# Reading a nanobody's interface with a RusA-like resolvase

Our target was a RusA-like resolvase from Micrococcaceae, possibly one domain of a larger protein. The site combined a helix, where arginines flanked a largely nonpolar patch, with a strand near the N-terminus and some nearby loops.

Target sequence: MPELFIPQPADWINANQREHWAPRARRTKEWRRTAGLMARTARIGPYQRIHVTAHVHKKTRHAYDAHNLVPTLKAVMDGLVDAQVIPDDTNAHLTGPDPREGDARPHAPGITLTITQEETWTSH

Starting nanobody: QLQLVESGGGLVQAGGSLRLSCTASGSSFAMGWFRQGPGKEREFVAVINVSDGLTNYVDSVKGRFTISRDNAKNTLYLQMNSLKSEDTAVYYCAAQRSPSSPFDYWGKGTRVTVSS

Predicted complex (target, then binder):
């Protein structure tokens, strides 16, 4: 079961955060690029269909809802598509990503992806 | 237990070049360079896979920066050409032991200042 670590390259992108589109677009681009670079370096894929669980590692332990980070995870998954881990991020190729709270990592915040290859259901 | 020591930082004019070095005390899966500019979060710059030499770069440095490694000396390099003021940062050498691990091993950093 491959795991891939994505180091935090920019501030987190929260679902509830009110902000100008330009700073958000820049952070989105950095998360997407970093995820793609790490996937290429680790030679992850290609796969036809995957399930992804994402453990989010912030610098400190504070109560937070990992689901508020879905926009960050969307950027990360776009990066995996850029790196040709899967053909696209539609339901035909991707289940998840399922966000989870990870351990605090003061010096290495980021996201650990657990990637499970799935097969398309077929009748035998 | 894995120690990383950077050198080669300094003051350089825009358009100039600088070469950073990082000596490592042990083995790793990947080594890379990260940087932190004034008032910014630390960002990824470049990575090299130790075993096969595959490299990747952030787009803003592609064509200008080259990561390389001397296996015999266990030394990582970053050749920085066509430097811009935006490249001003503290540059950190970092290493990870597996693709699933964070970059847990860091040098203390070397400062690069690009003046216009």
């Amino acid at each position: 079961m491959p795991e891939l670590f994505i180091p935090q390259p920019a501030d987190w992108i929260n679902a509830n955060q009110r902000e100008h589109w330009a700073p958000r677009a820049r952070r989105t681009k950095e998360w997407r690029r970093t995820a793609g670079l790490m996937a290429r370096t680790a030679r992850i894929g290609p796969y036809q269909r995957i399930h992804v669980t994402a453990h989010v590692h912030k610098k400190t332990r504070h109560a937070y809802d990992a689901h508020n980070l879905v926009p960050t995870l969307k950027a990360v998954m776009d990066g995996l598509v850029d790196a040709q881990v899967i053909p696209d991020d539609t339901n035909a190729h991707l289940t998840g990503p399922d966000p989870r709270e990870g351990d605090a990592r003061p010096h290495a915040p980021g996201i650990t992806l657990t990637i499970t290859q799935e097969e398309t259901w077929t009748s035998h | 237990q894995l120690q990383l020591v950077e050198s080669g930082g300094g003051l350089v004019q825009a358009g100039g070049s600088l070469r950073l070095s990082c000596t490592a005390s042990g083995s790793s899966f990947a080594m890379g360079w990260f940087r932190q500019g004034p008032g910014k979060e630390r960002e990824f710059v470049a990575v090299i896979n130790v075993s096969d030499g595959l490299t990747n770069y952030v787009d803003s440095v592609k064509g200008r920066f080259t990561i390389s490694r001397d296996n015999a000396k266990n030394t990582l390099y970053l050749q920085m050409n066509s430097l811009k003021s935006e490249d001003t940062a503290v540059y950190y050498c970092a290493a990870q032991r597996s693709p699933s691990s964070p970059f847990d091993y860091w040098g203390k950093g070397t400062r690069v200042t690009v003046s216009s």

Every structure and binding change I describe was computed; none was measured.

At the start, the binder's CDR2 region lay against the target's helix around Leu37 and Thr41, while CDR3 met the target's strand at Glu3 and Phe5. This design was our first running best.

## L54R+N56Y

We began around CDR2, where the binder's Leu54 grazed target Arg40 and Thr41. Its Asn56 rested against target Leu37 and hydrogen-bonded to Thr41.

Taken alone, the L54R+N56Y variant was predicted to bind less tightly than the running best. It had no reliable pose, but arginine may have been repelled by the arginine-rich helix, and tyrosine may have forfeited the hydrogen bond.

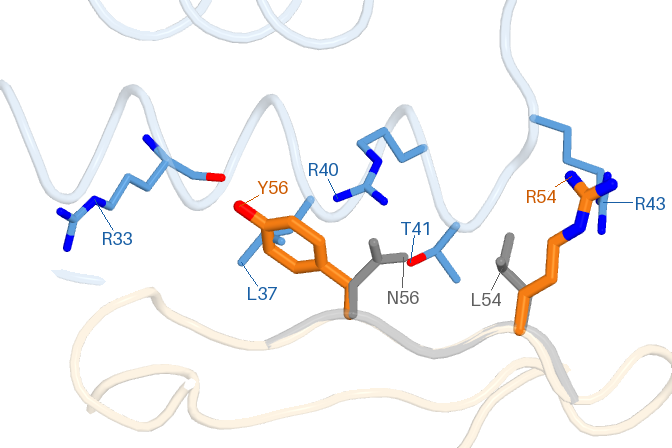
L54R+N56Y is overlaid on the earlier pose near target Leu37, Arg40 and Thr41, with old side chains gray, new ones orange and target residues blue. These views use one predicted model apiece and draw its polar contacts as dashes; the text goes by what most predictions agree on, which may be fewer bonds.

## N56Y+P102A

Here the same tyrosine came with an edit in CDR3, where the binder's Pro102 sat against target Phe5 and Ala108.

The model said N56Y+P102A weakened the interface. The new contacts were uncertain. Proline rings often stack well on aromatic ones, so alanine may have sacrificed useful packing, though either edit could have been responsible.

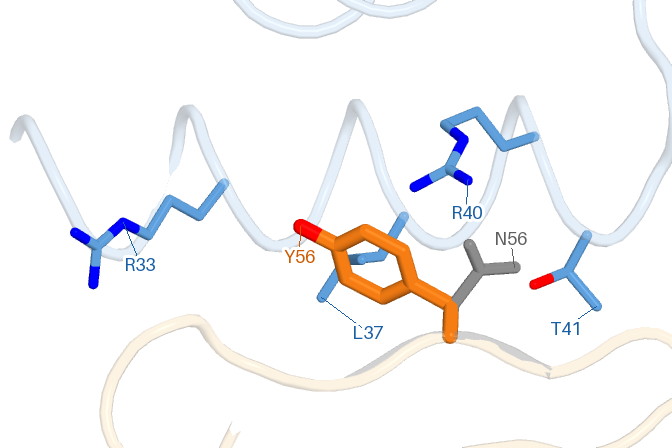
N56Y is overlaid on the earlier pose beside target Arg33, Leu37 and Thr41.

## N56H+P99I

Histidine next replaced the binder's helix-facing Asn56, and isoleucine replaced its Pro99, whose backbone hydrogen-bonded to that of target Phe5.

Scoring N56H+P99I suggested poorer binding. Without a trustworthy pose, I can only suggest that histidine fitted the helix badly, or that branched isoleucine disturbed the backbone pairing.

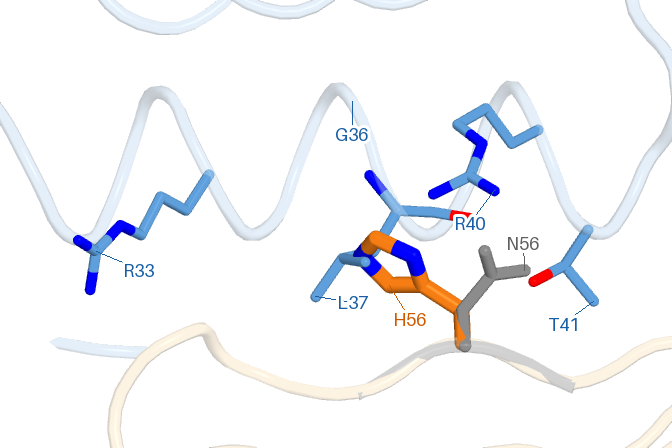
N56H is placed on the earlier pose near target Gly36, Leu37 and Thr41.

## V47S+P102E

The binder's Val47, at the edge of CDR2, leaned on target Thr41, while its Pro102 met target Phe5 and Ala108.

The binder bearing V47S+P102E was expected to engage the target less tightly than the running best. Its placement was unresolved. Both edits put polar groups at packing positions, where shedding water may have been costly.

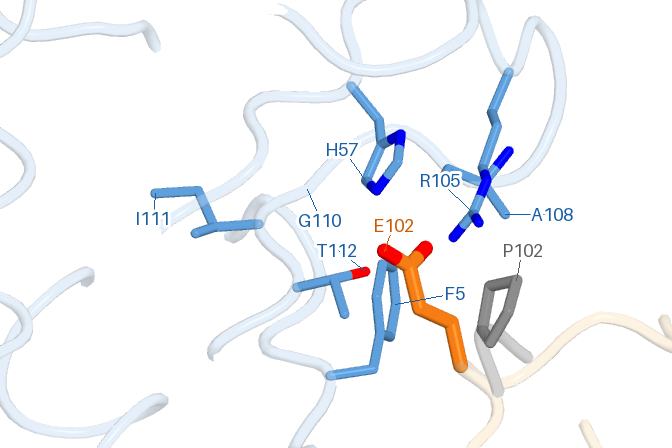
P102E is overlaid on the earlier pose among target Phe5, Arg105 and Ala108.

## V47Y+L54I

This variant enlarged the binder's Val47, against target Thr41, and moved the branch point of its Leu54, which skimmed target Arg40 and Thr41.

For V47Y+L54I, predicted affinity fell relative to the running best. No dependable contacts emerged, but tyrosine may have been too large for valine's space.

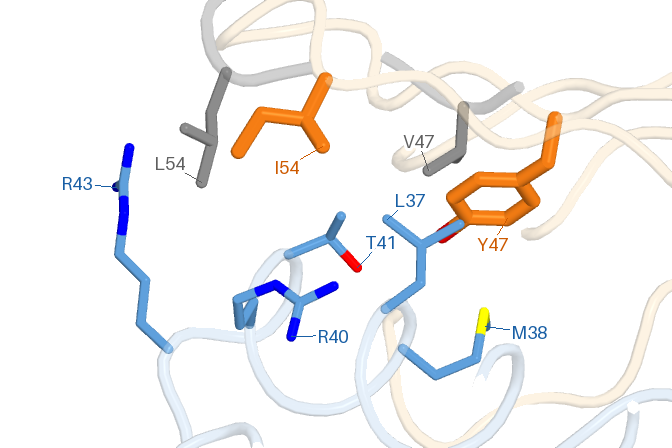
V47Y+L54I appears with target Leu37, Met38, Arg40 and Thr41.

## D52N+P102E

The binder's Asp52, in CDR2, formed a salt bridge with target Arg43. This variant removed that charge and added one at binder position 102, beside target Phe5.

Computed binding by D52N+P102E trailed that of the running best. With the pose uncertain, the lost charge pair and the lost proline ring were both plausible causes.

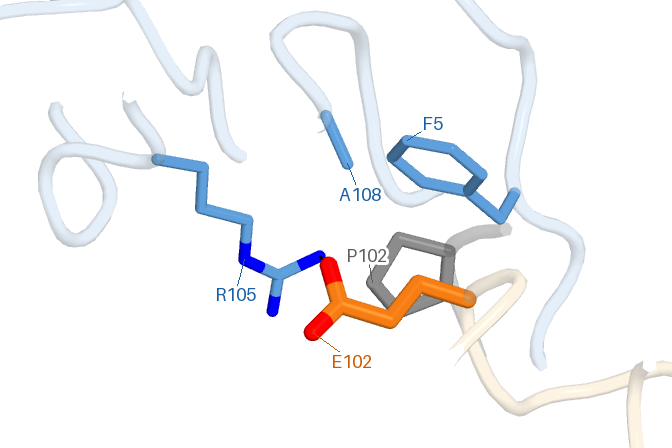
P102E is shown beside target Phe5, Arg105 and Ala108.

## F29D+S101E

In CDR1, the binder's Phe29 pressed against target Ala42. In CDR3, its Ser101 only brushed target Phe5.

Taken alone, the F29D+S101E variant was modelled as binding less tightly than the running best, and could not be placed reliably. Acids might seem natural partners for an arginine-rich target, but these two replaced residues facing nonpolar groups, which probably offered their charges little compensation.

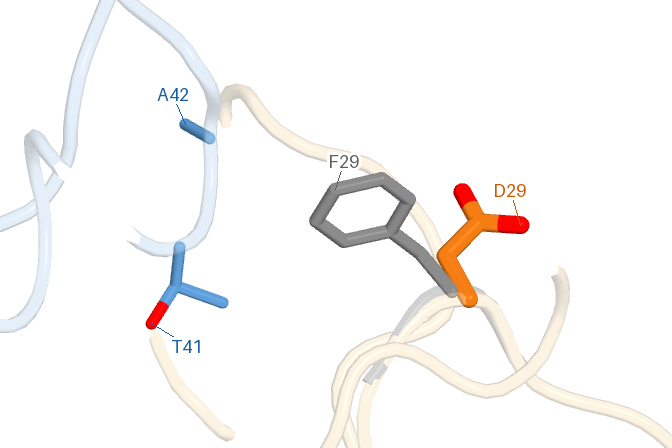
F29D is overlaid on the earlier pose next to target Thr41 and Ala42.

## L54V+S101A

This pair shortened the binder's Leu54, near target Arg40 and Thr41, and removed the hydroxyl from its Ser101, near target Phe5.

The model said L54V+S101A left binding about the same. Val54 had no consistent target contact, and Ala101 still grazed target Phe5, suggesting that neither original side chain had contributed much. The starting design remained the running best.

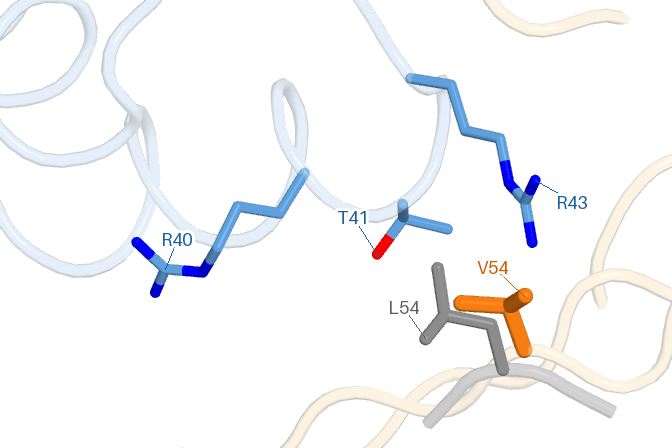
L54V is shown with target Arg40, Thr41 and Arg43.

## V47G+N56T

The binder's Val47 and Asn56 both met target Thr41, one through packing and the other through a hydrogen bond.

Scoring V47G+N56T suggested poorer binding, with no clear pose. Glycine may have left a gap, while threonine's hydroxyl may not have reached as far as asparagine's amide.

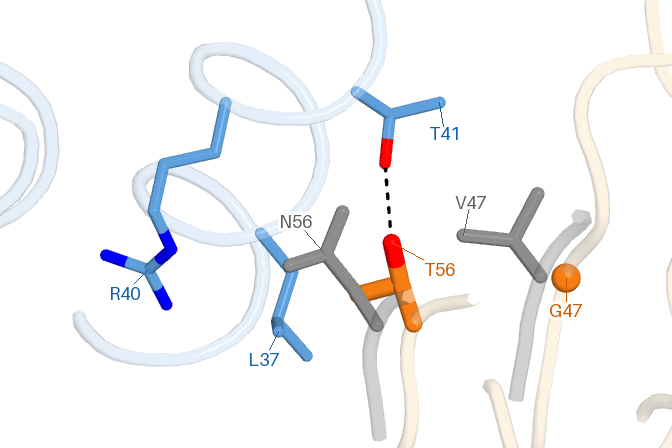
V47G+N56T appears beside target Leu37, Arg40 and Thr41.

## N56V+P102Q

Here the binder's Asn56, against target Leu37 and Thr41, became nonpolar, while its Pro102, against target Phe5 and Ala108, became polar.

The binder bearing N56V+P102Q was predicted to hold the target less tightly than the running best. Its contacts were unresolved. Valine's side chain cannot hydrogen-bond, and glutamine lacks proline's rigidity; either could have mattered.

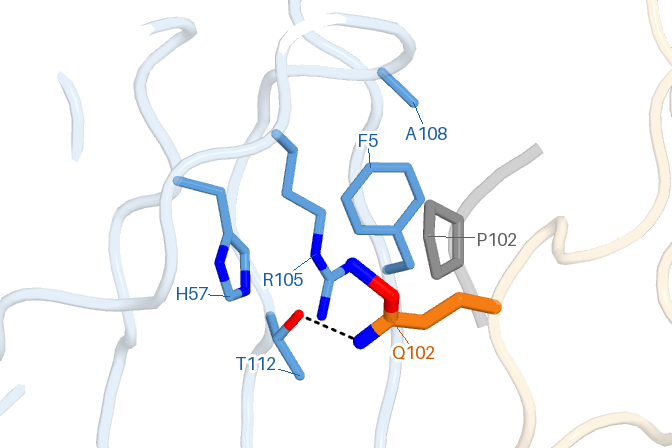
P102Q is shown among target Phe5, Arg105 and Ala108.

## P99S+D104K

Both edits lay in CDR3. The binder's Pro99 paired with the backbone of target Phe5, and its Asp104 had no lasting target contact.

For P99S+D104K, computed affinity dropped below the running best's. The pose was unreliable, but serine may have loosened the loop, or lysine may have met repulsion near target Arg105.

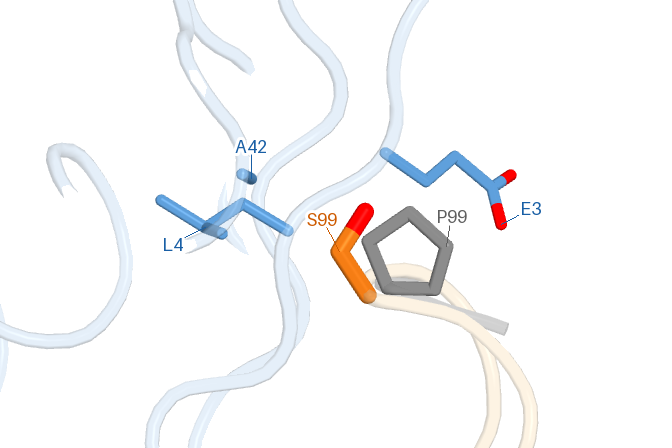
P99S appears with target Glu3, Leu4 and Ala42.

## V47H+N56E

We returned to the binder's Val47 and Asn56, both touching target Thr41, now substituting a ring and an acid.

Predicted binding by V47H+N56E lagged behind that of the running best. No convincing pose emerged. Both replacements were larger and may have crowded the helix.

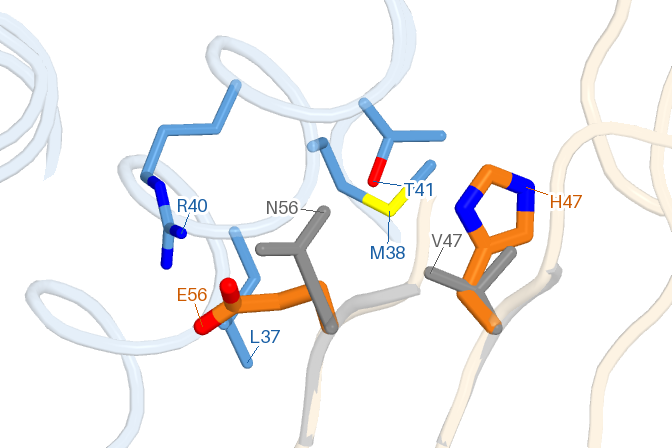
V47H+N56E is overlaid on the earlier pose near target Leu37, Met38 and Thr41.

## N49A+N56Y

The binder's Asn49, in CDR2, lightly touched target Thr41. It became alanine, while binder Asn56, hydrogen-bonded to that threonine, became tyrosine.

Taken alone, the N49A+N56Y variant was expected to bind less tightly than the running best. Its geometry was uncertain. The recurring tyrosine was a reasonable suspect, although alanine's effect could not be separated from it.

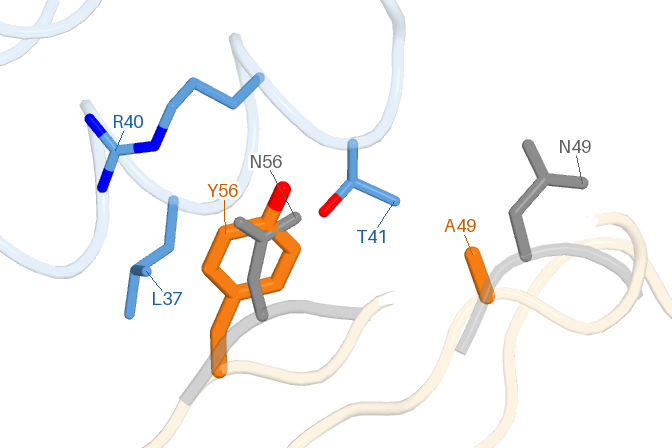
N49A+N56Y is shown with target Leu37, Arg40 and Thr41.

## N49G+S101L

This time the binder's Asn49, grazing target Thr41, became glycine, and its Ser101, grazing target Phe5, became leucine.

The model said N49G+S101L greatly strengthened the interface, and both edits entered the running best. The edited residues still made only glancing contact, but the binder's Asp52 now nestled against target Thr41 and hydrogen-bonded to it. Glycine may have let CDR2 settle closer to the helix, and leucine may have suited the nonpolar surroundings of target Phe5. Neither edit was tested alone.

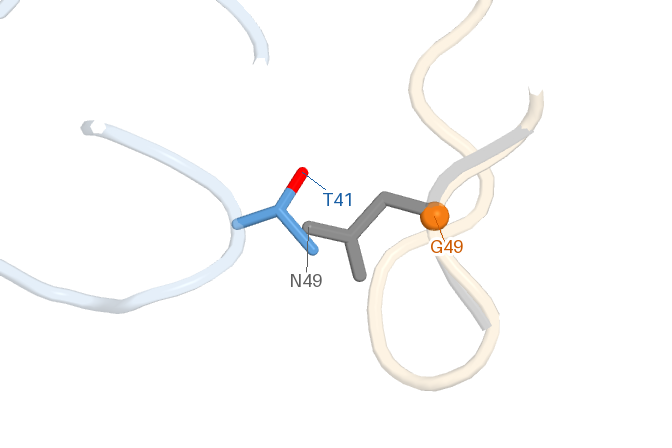
N49G is shown beside target Thr41, with the old binder laid onto the new pose.

## P99A+L101M

In this running best, the binder's Pro99 touched target Ala42 and kept its backbone hydrogen bond to target Phe5. Its Leu101 skimmed that same phenylalanine.

Scoring P99A+L101M suggested better binding, so both edits were carried forward alongside Gly49. Ala99 kept the backbone bond but lost the Ala42 contact, and Met101 remained peripheral. Elsewhere, the binder's Phe34 and Trp106 gained packing against target Ala108. Perhaps a more pliable CDR3 let these framework residues approach the target's loop.

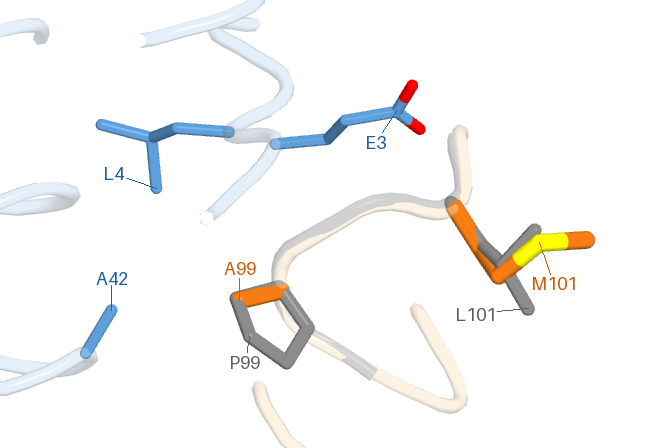
P99A+L101M appears with target Glu3, Leu4 and Ala42.

## N56Y+Q96N

By now the binder's Asn56 lay against target Arg33 and hydrogen-bonded to both Arg33 and Thr34. Its Gln96, in CDR3, brushed target Phe5 and Met38.

The binder bearing N56Y+Q96N was predicted to engage the target far less tightly than the running best, and neither edit was kept. There was no reliable pose. Tyrosine plausibly disrupted those hydrogen bonds, though shortening Gln96 may also have hurt.

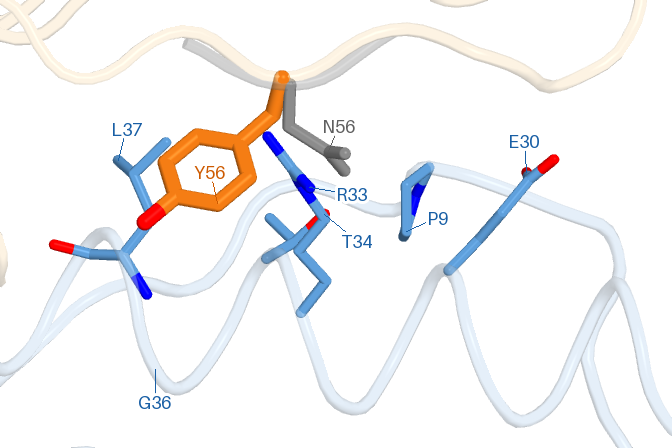
N56Y is overlaid on the earlier pose near target Glu30, Arg33 and Thr34.

## N49G+P99A+S101M and what the target favored

The overall best design carried N49G+P99A+S101M and was predicted to bind far better than the start, with moderate confidence in its modelled interface.

Final nanobody: QLQLVESGGGLVQAGGSLRLSCTASGSSFAMGWFRQGPGKEREFVAVIGVSDGLTNYVDSVKGRFTISRDNAKNTLYLQMNSLKSEDTAVYYCAAQRSASMPFDYWGKGTRVTVSS

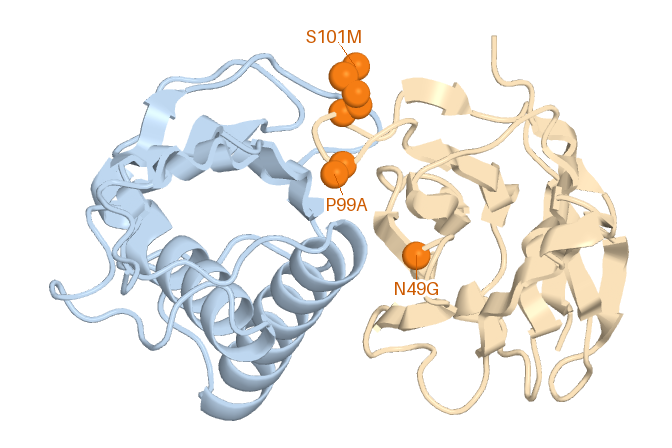
The whole final complex shows the target in pale blue and the binder in pale orange, with side chains that differ from the start as orange spheres.

Along the helix, the predictions favored nonpolar packing beside short polar side chains. The binder's aromatic Phe29 covered target Met38, Thr41 and Ala42, and its Leu54 met target Leu37 and Arg40. Its Asp52 and Asn56 supplied hydrogen bonds.

At the strand, they favored backbone pairing from binder position 99, with the rings of binder Pro102 and Phe103 against target Phe5. The binder's Phe34 and Trp106 reached target Ala108, while its Glu41, Asp59 and Asp104 formed salt bridges with target Lys59, Arg26 and Arg105, respectively.

The preferred binder combined glycine at 49, alanine at 99 and methionine at 101, perhaps because they helped other residues reach the target. The predictions disfavored every variant that replaced the binder's Val47, Asn56 or Pro102, as well as F29D+S101E and P99S+D104K. Because edits always came in pairs, the case for keeping a compact nonpolar residue at 47, a short amide at 56 and proline at 102 remained an inference.